# Substitutions in a minibinder against a CtsR family regulator

The target is a CtsR family transcriptional regulator from a Bacillota bacterium.

Target sequence: MASLADLIESYIKQQLRRSENQAIAISRAQLAELFSCVPSQINYVLTTRFTMERGYMIESRRGGGGYIRIVRVDKSDRPRMAEQLLLEIGDEISESQAEQFLASFRELGVLSDKQKRVIRALLQRETAQIGQGRARLRASLLRSLVILIMQCNNENEV

Starting binder: NNFFLSKEQLDKFLENLKEQLLDFLKEIIIEESGGSEEENEKKIEEAKKRADKAFDELKKVFLDD

Here is the predicted structure of the unmutated complex.
């Protein structure tokens, strides 16, 4: 008998297969309502079944309506994934947006807790030295760090 | 094993990133201070020392030392 987590996983995978761009946007609340469960159960499925190791990336934006974006990423498409991430960071990023980005990488297992803390401290410390251009500097540093992170995690067995 | 980059490639990548940081800080320091060359050079030198320390920490956590 399929577990609730199996049903939620199957639903999300079906929506991804029907998507033209291998990505969907959906609310945790809408999923929880659809499956008559609490949002923490949705978070459990997202963090255990839709991992980078399994070829998925999850983008979460707080204050943006509660939606998450789930992207299916083929291992051969990692350069495209890096390009997509760089576009989402853009030329400027707020401190809260950068923190959400780092938290997403930590949830996906791309960063360790120690790596996340050191990166966050770097971003906070260096932007605190200036009065203007903080968001621009933050974005520039974060974009370069994404490239580093992807190079460190680009190693795969085939 | 978790290193796609060699130590030399990582060092070069981080050095380039540090140069990018210092270029940004130099431009902002000059704009904000109003152009006192001696004060700007002192702030830039302090920024270099801070960046060296921060990037050594960053290197360690990616090398898993």
């Amino acid at each position: 008998m399929a577990s609730l987590a199996d049903l939620i996983e199957s639903y999300i995978k079906q929506q991804l297969r029907r998507s033209e761009n291998q990505a969907i946007a959906i609310s945790r609340a809408q999923l929880a309502e659809l499956f008559s469960c609490v949002p923490s159960q949705i978070n459990y499925v997202l963090t255990t079944r839709f991992t980078m190791e399994r070829g998925y990336m999850i983008e979460s934006r707080r204050g943006g309506g509660g939606y998450i974006r789930i992207v299916r990423v083929d291992k051969s498409d990692r350069p495209r994934m890096a390009e997509q991430l760089l576009l989402e960071i853009g030329d400027e990023i707020s401190e809260s947006q950068a923190e959400q980005f780092l938290a997403s990488f930590r949830e996906l297992g791309v960063l360790s807790d120690k790596q996340k803390r050191v990166i966050r401290a770097l971003l906070q410390r260096e932007t605190a030295q200036i009065g203007q251009g903080r968001a621009r500097l933050r974005a520039s540093l974060l974009r370069s760090l994404v490239i580093l992170i992807m190079q460190c995690n680009n190693e795969n067995e085939v | 094993n978790n290193f796609f980059l060699s130590k030399e490639q990582l060092d070069k990548f981080l050095e380039n990133l540090k140069e990018q940081l210092l270029d940004f800080l130099k431009e902002i320091i000059i704009e904000e201070s109003g152009g006192s060359e001696e004060e700007n050079e002192k702030k830039i030198e302090e920024a270099k020392k801070r960046a060296d320390k921060a990037f050594d920490e960053l290197k360690k956590v990616f090398l898993d030392d």

All structures and outcomes here are computed, not measured in an assay.

## Round 1

The binder variant with Phe13 to Leu and Val61 to Ile is set against the starting design, and its predicted binding is inferior. Originally, Phe13 in the first helix rests on target Leu148, while Val61 in the second meets target Lys114, Gln115 and Val118. The variant cannot be placed reliably, so either the lost ring or the added bulk could be responsible.

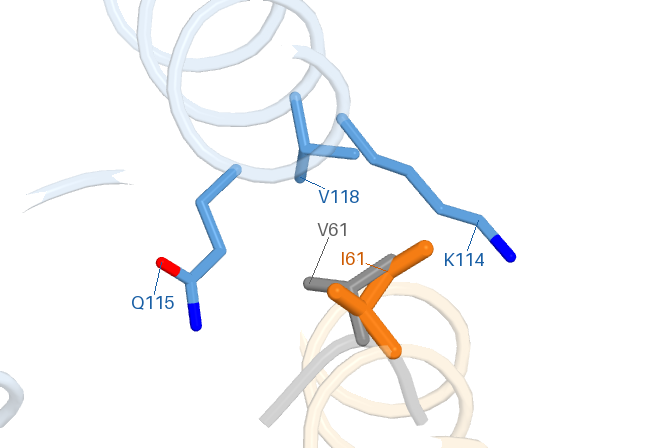
Binder Val61 to Ile beside target Lys114, Gln115 and Val118, with the old side chain gray, the new one orange and target residues blue. Only one of the repeated predictions is pictured each time, with dashes for its possible hydrogen bonds; only those that persist from model to model count as bonds in the text.

## Round 2

Phe13 to Met with Leu25 to Ser yields a binder expected to grip the target less firmly than the starting design. No dependable pose emerges. Methionine replaces a rigid ring at target Leu148 with a flexible chain. Leu25 only grazes the target, but a polar serine might weaken the binder's own helix.

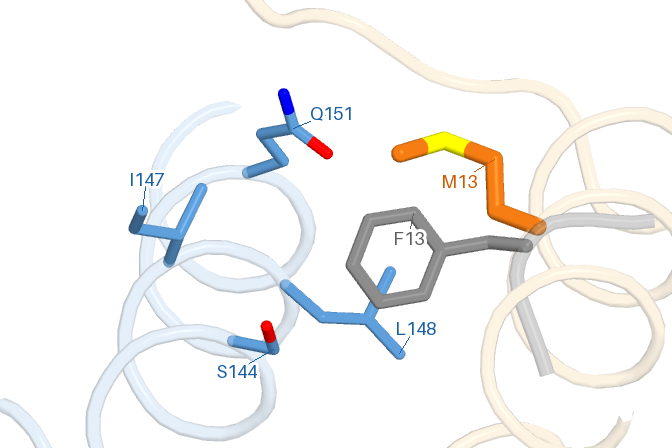
Binder Phe13 to Met beside target Ser144, Ile147, Leu148 and Gln151.

## Round 3

With Phe4 to Ser and Leu17 to Ile, the binder is a stronger predicted hit than the starting design. Position 4, in a loop, leaves target Glu155 and merely brushes Cys152 and Asn154. Position 17 keeps target Ser144 but loses Leu141. Binder Phe3 now settles against target Cys152, which may offset those losses. Neither substitution can be credited separately, and both are carried forward.

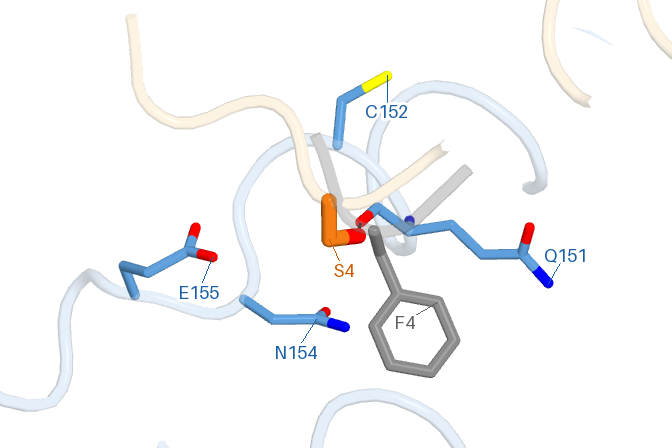
Binder Phe4 to Ser beside target Gln151, Cys152, Asn154 and Glu155.

## Round 4

Against the best design so far, Ser4 to Phe, Phe13 to Tyr and Ala54 to His are predicted to make a far poorer binder. Beforehand, Phe13 lies against target Ile147, Leu148 and Gln151, and Ala54 just reaches target Leu122 and Arg125. All three substitutions add bulk, but without a trustworthy pose, crowding is only a guess.

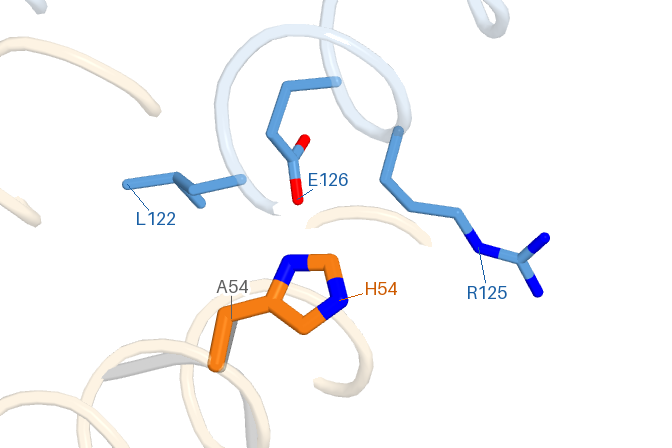
Binder Ala54 to His beside target Leu122, Arg125 and Glu126.

## Round 5

For Phe13 to Tyr with Ile17 to Leu, the computed call is far worse. Tyrosine brings a hydroxyl to the ring beside target Ile147 and Leu148, while leucine restores the original side chain at target Ser144. Burying a hydroxyl without a partner can be costly, though the variant's contacts are too uncertain to show that here.

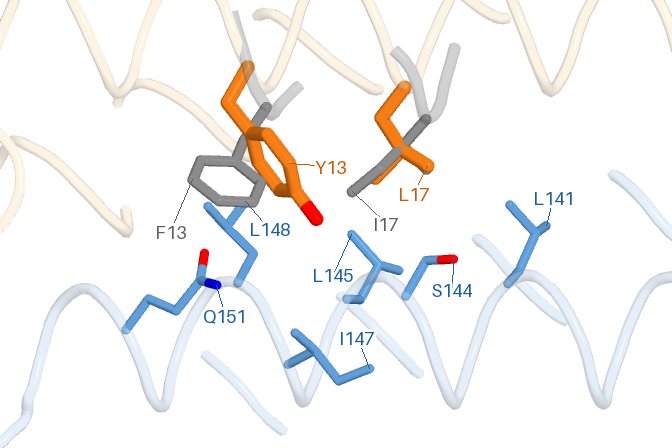
Binder Phe13 to Tyr and Ile17 to Leu near target Leu141, Ser144, Ile147 and Leu148.

## Round 6

The expected effect on affinity of Ser4 to Phe with Leu5 to Met is strongly detrimental. In the best design so far, Leu5 leans on target Gln151 and Ser4 makes little contact. Changing both may unsettle the loop, but no reliable arrangement is found to confirm it.

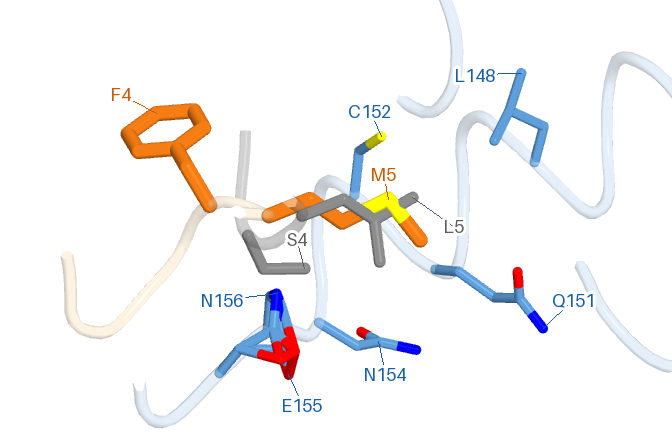
Binder Ser4 to Phe and Leu5 to Met near target Gln151, Cys152, Asn154 and Glu155.

## Round 7

The variant with Phe24 to Tyr and Leu25 to Asn is set against the best design so far, and its modelled binding is far inferior. Phe24 normally contacts target Arg136 and Leu137, with Leu25 skirting target Ile130 and Leu137. The new contacts are unresolved, but added polarity plausibly suits this largely hydrophobic patch poorly.

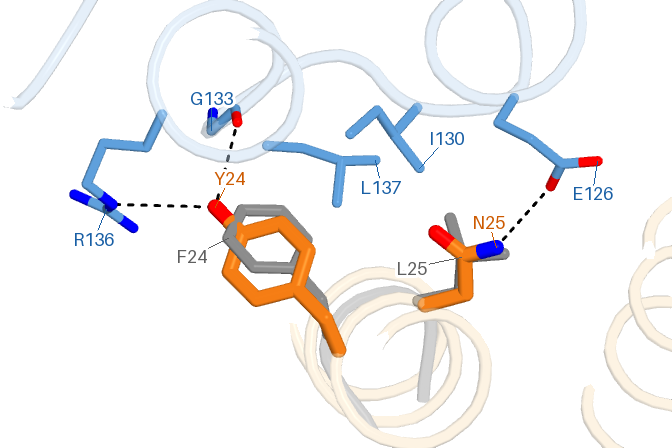
Binder Phe24 to Tyr and Leu25 to Asn near target Ile130, Arg136 and Leu137.

## Round 8

Leu5 to Lys, Leu21 to Val and Phe62 to Glu yield a binder predicted to hold the target far less firmly, with no settled pose. Glutamate puts a charge where Phe62 meets target Ile119, Leu148 and Ile149, a likely penalty. Shortening Leu21 at target Leu137 and Leu141, or charging position 5 beside target Gln151, could also contribute.

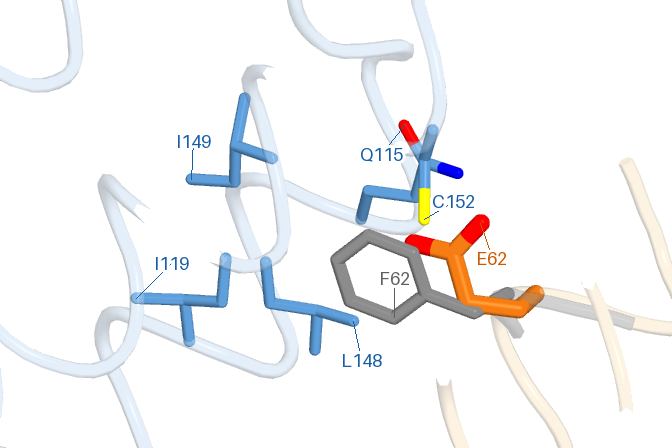
Binder Phe62 to Glu, laid onto the earlier design's pose, near target Ile119, Leu148 and Ile149.

## Round 9

With Ser4 to Phe and Phe13 to Tyr, the binder is a far stronger predicted hit than the best design so far. Both substitutions are kept. Tyr13 retains target Ile147, leaves Leu148 and Gln151, and lies against Ser144, hydrogen bonding to its backbone. Phe4 only skims target Met150 and Gln151. The pose shifts: binder Phe3 moves from target Cys152 to Pro79, Ala82 and Ile147, and binder Gln20 loses its hydrogen bond to target Ser144.

A satisfied hydroxyl and a reseated loop may explain the gain. Each substitution also appears in earlier losing variants, so their value seems to depend on the surrounding sequence.

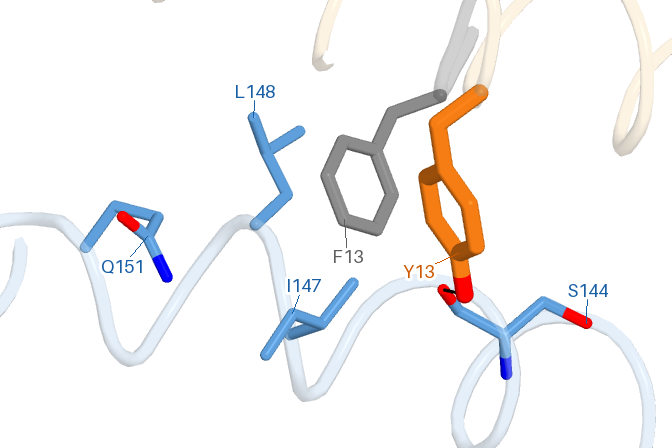
Binder Phe13 to Tyr beside target Ser144, Ile147, Leu148 and Gln151.

## Round 10

Against the best design so far, Phe24 to Tyr with Asp64 to Asn is predicted to leave a much poorer binder, whose placement is uncertain. Phe24 sits on target Leu137, whereas Asp64 has no lasting target contact. Suspicion falls on the hydroxyl at position 24, shared with round 7, although neither round isolates it.

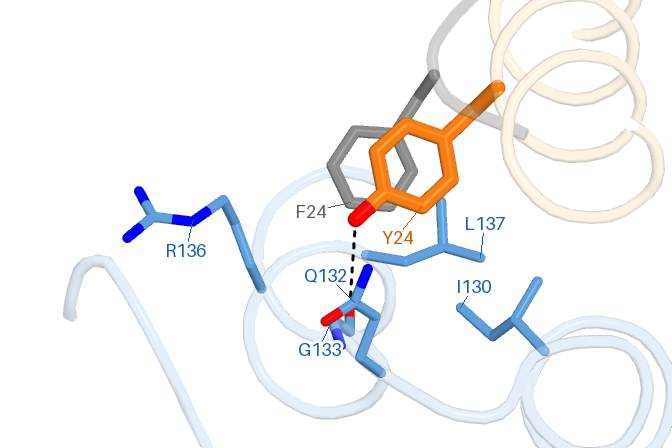
Binder Phe24 to Tyr near target Ile130, Arg136 and Leu137.

## Round 11

For Leu14 to Phe with Leu25 to Met, the predicted call is far worse. Leu14 fits against target Leu148, where a larger ring may lack room, and Leu25 lightly touches target Glu126 and Ile130. No credible pose results, so preserving hydrophobic character alone appears insufficient.

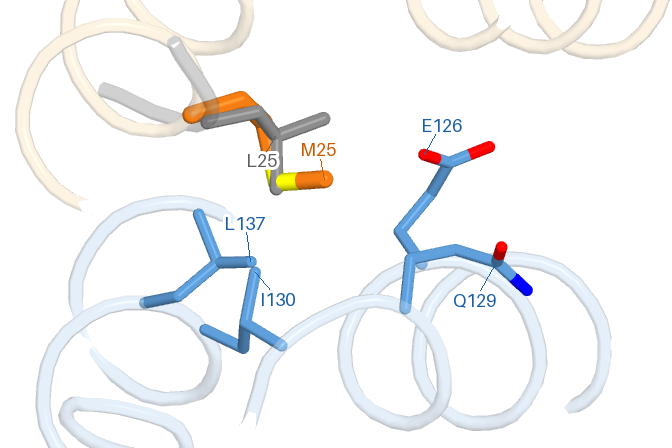
Binder Leu25 to Met beside target Glu126, Gln129, Ile130 and Leu137.

## Round 12

The expected effect on affinity of Ala54 to His, Glu57 to Asp and Asp64 to Asn is beneficial, and all three are carried forward. Where alanine scarcely reaches the target, His54 lies against target Leu122, Arg125 and Glu126 and hydrogen bonds to Glu126. Asp57 keeps the contact with target Val118, and position 64 still has no steady partner. Binder Phe4 gains target Arg78, while binder Phe3 loses target Ile147.

It is tempting to credit histidine, yet the round 4 variant is exactly this design without Asp57 and Asn64, and it fares badly. The gain therefore seems to need one or both, for reasons the contacts do not reveal.

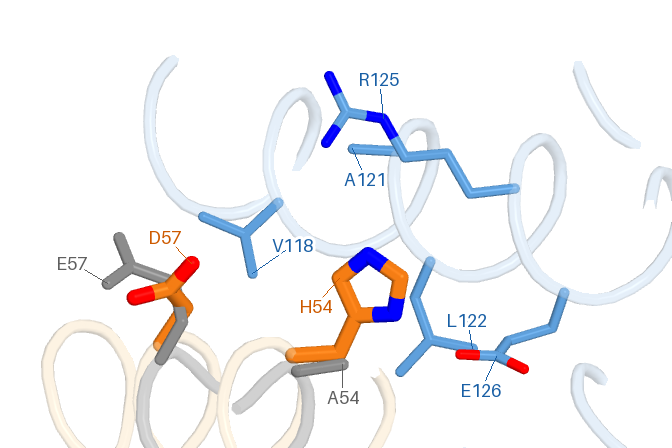
Binder Ala54 to His and Glu57 to Asp near target Val118, Leu122, Arg125 and Glu126.

## Round 13

The variant with Arg50 to Phe and Asp57 to Asn is set against the best design so far, and its computed binding is far inferior. Arg50 forms a salt bridge with target Glu126 and a hydrogen bond to target Gln129, and a phenyl ring can supply neither. That loss is a likely cause, though the pose is undetermined and Asn57 also removes a charge near target Val118.

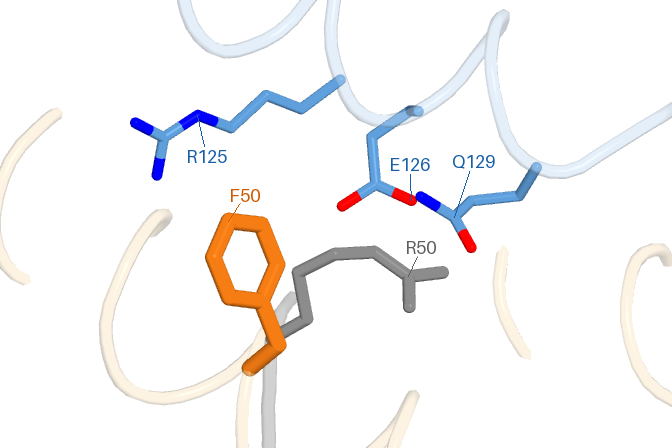
Binder Arg50 to Phe, laid onto the earlier design's pose, beside target Arg125, Glu126 and Gln129.

## Round 14

Leu5 to Met with Asn16 to Asp yields a binder expected to grip about as firmly as the best design so far. Met5 adds packing against target Gln151 and retains the backbone hydrogen bond to it, which may explain the tolerance. Position 16 has no persistent target contact either way. Neither substitution is kept.

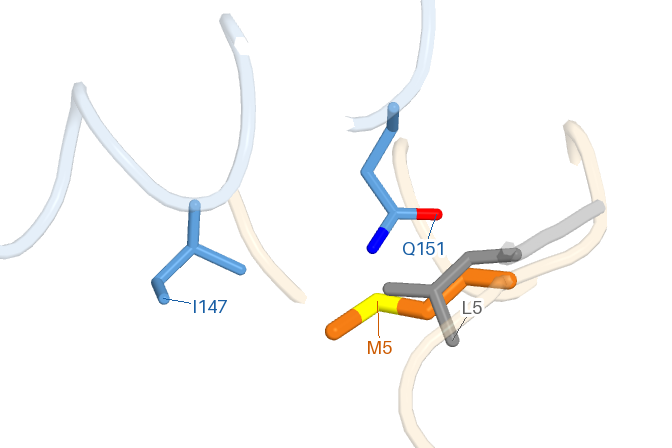
Binder Leu5 to Met beside target Ile147 and Gln151.

## Round 15

With Leu10 to Ala and Phe62 to Met, the binder is a far weaker predicted hit. Leu10 ordinarily touches target Gln151, and Phe62 nestles among target Leu111, Gln115, Ile119, Leu148 and Cys152. Both substitutions remove nonpolar bulk and may leave gaps, although the variant has no clear pose to inspect.

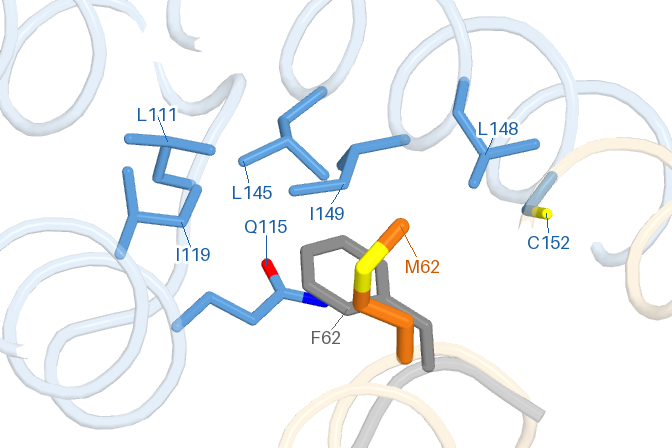
Binder Phe62 to Met near target Leu111, Gln115, Ile119, Leu148 and Cys152.

## Round 16

Against the best design so far, Phe3 to Ile with Arg50 to Thr is predicted to leave a far poorer binder. Phe3 spreads across target Arg78, Pro79, Ala82 and Met150, which isoleucine may cover less well. Threonine is short and neutral, and cannot form the salt bridge to target Glu126. The new contacts are uncertain, and either loss could be responsible.

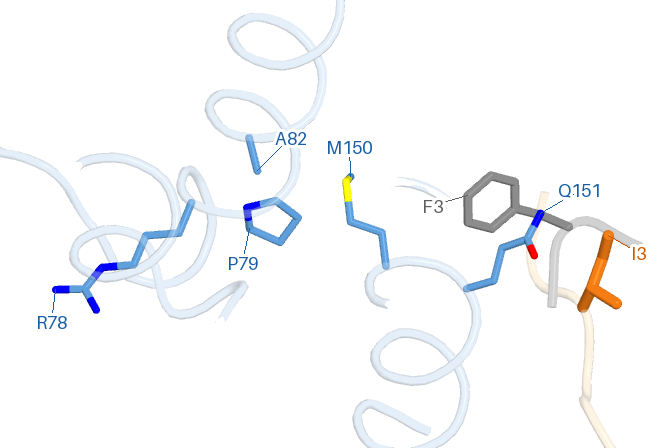
Binder Phe3 to Ile beside target Arg78, Pro79, Ala82, Met150 and Gln151.

## Round 17

For Phe24 to Met with Glu32 to Ile, the computed call is far worse. Phe24 covers target Ile130 and Leu137, while Glu32 only grazes the target loop at Gly131 and Gln132. Losing the ring may loosen the packing, and isoleucine may suit the polar rim poorly, but no reliable structure distinguishes these possibilities.

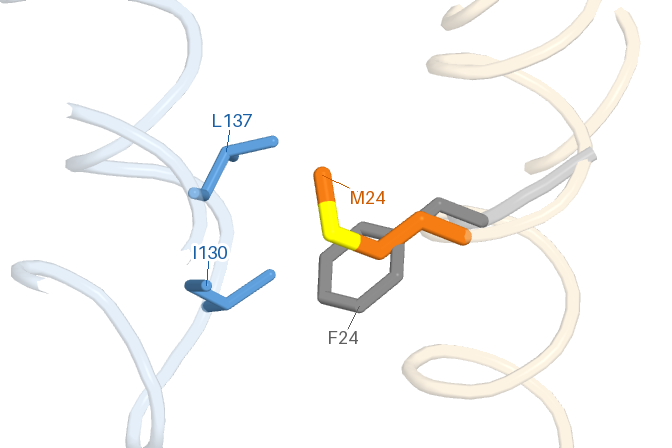
Binder Phe24 to Met, laid onto the earlier design's pose, beside target Ile130 and Leu137.

## What the predictions favor

The best design overall comes from round 12 and is predicted to bind far better than the start. It carries Phe13 to Tyr, Leu17 to Ile, Ala54 to His, Glu57 to Asp and Asp64 to Asn, with position 4 restored to phenylalanine.

Final binder: NNFFLSKEQLDKYLENIKEQLLDFLKEIIIEESGGSEEENEKKIEEAKKRADKHFDDLKKVFLND

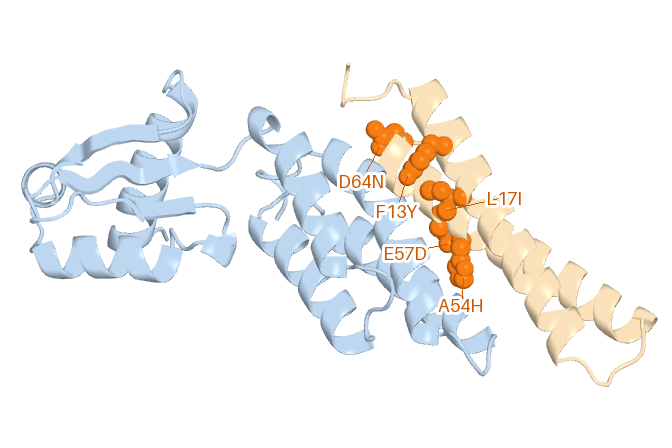
The final complex, with the target pale blue, the binder pale orange and side chains that differ from the start as orange spheres.

The predictions favor closely fitting hydrophobic side chains along the target's helices. Binder Phe3 covers target Pro79 and Met150, binder Phe24 covers target Ile130 and Leu137, and binder Phe62 meets target Ile119 and Leu148. The binder's Leu14, Ile17, Leu21, Ile28, Phe55, Leu58 and Val61 extend this surface.

Polar groups are favored where they have partners: binder Tyr13 with the backbone of target Ser144, binder Arg50 and His54 with target Glu126, and the binder's backbone at positions 3 and 5 with target Gln151. Among the variants tried, Tyr13 succeeds only alongside Phe4 and Ile17, and His54 only alongside Asp57 and Asn64.

The predictions disfavor variants that replace the binder's rings at positions 3, 24 or 62, remove its Arg50, or put charge on the hydrophobic face. Because every round combines substitutions, these preferences are firmer for the combinations than for any single residue.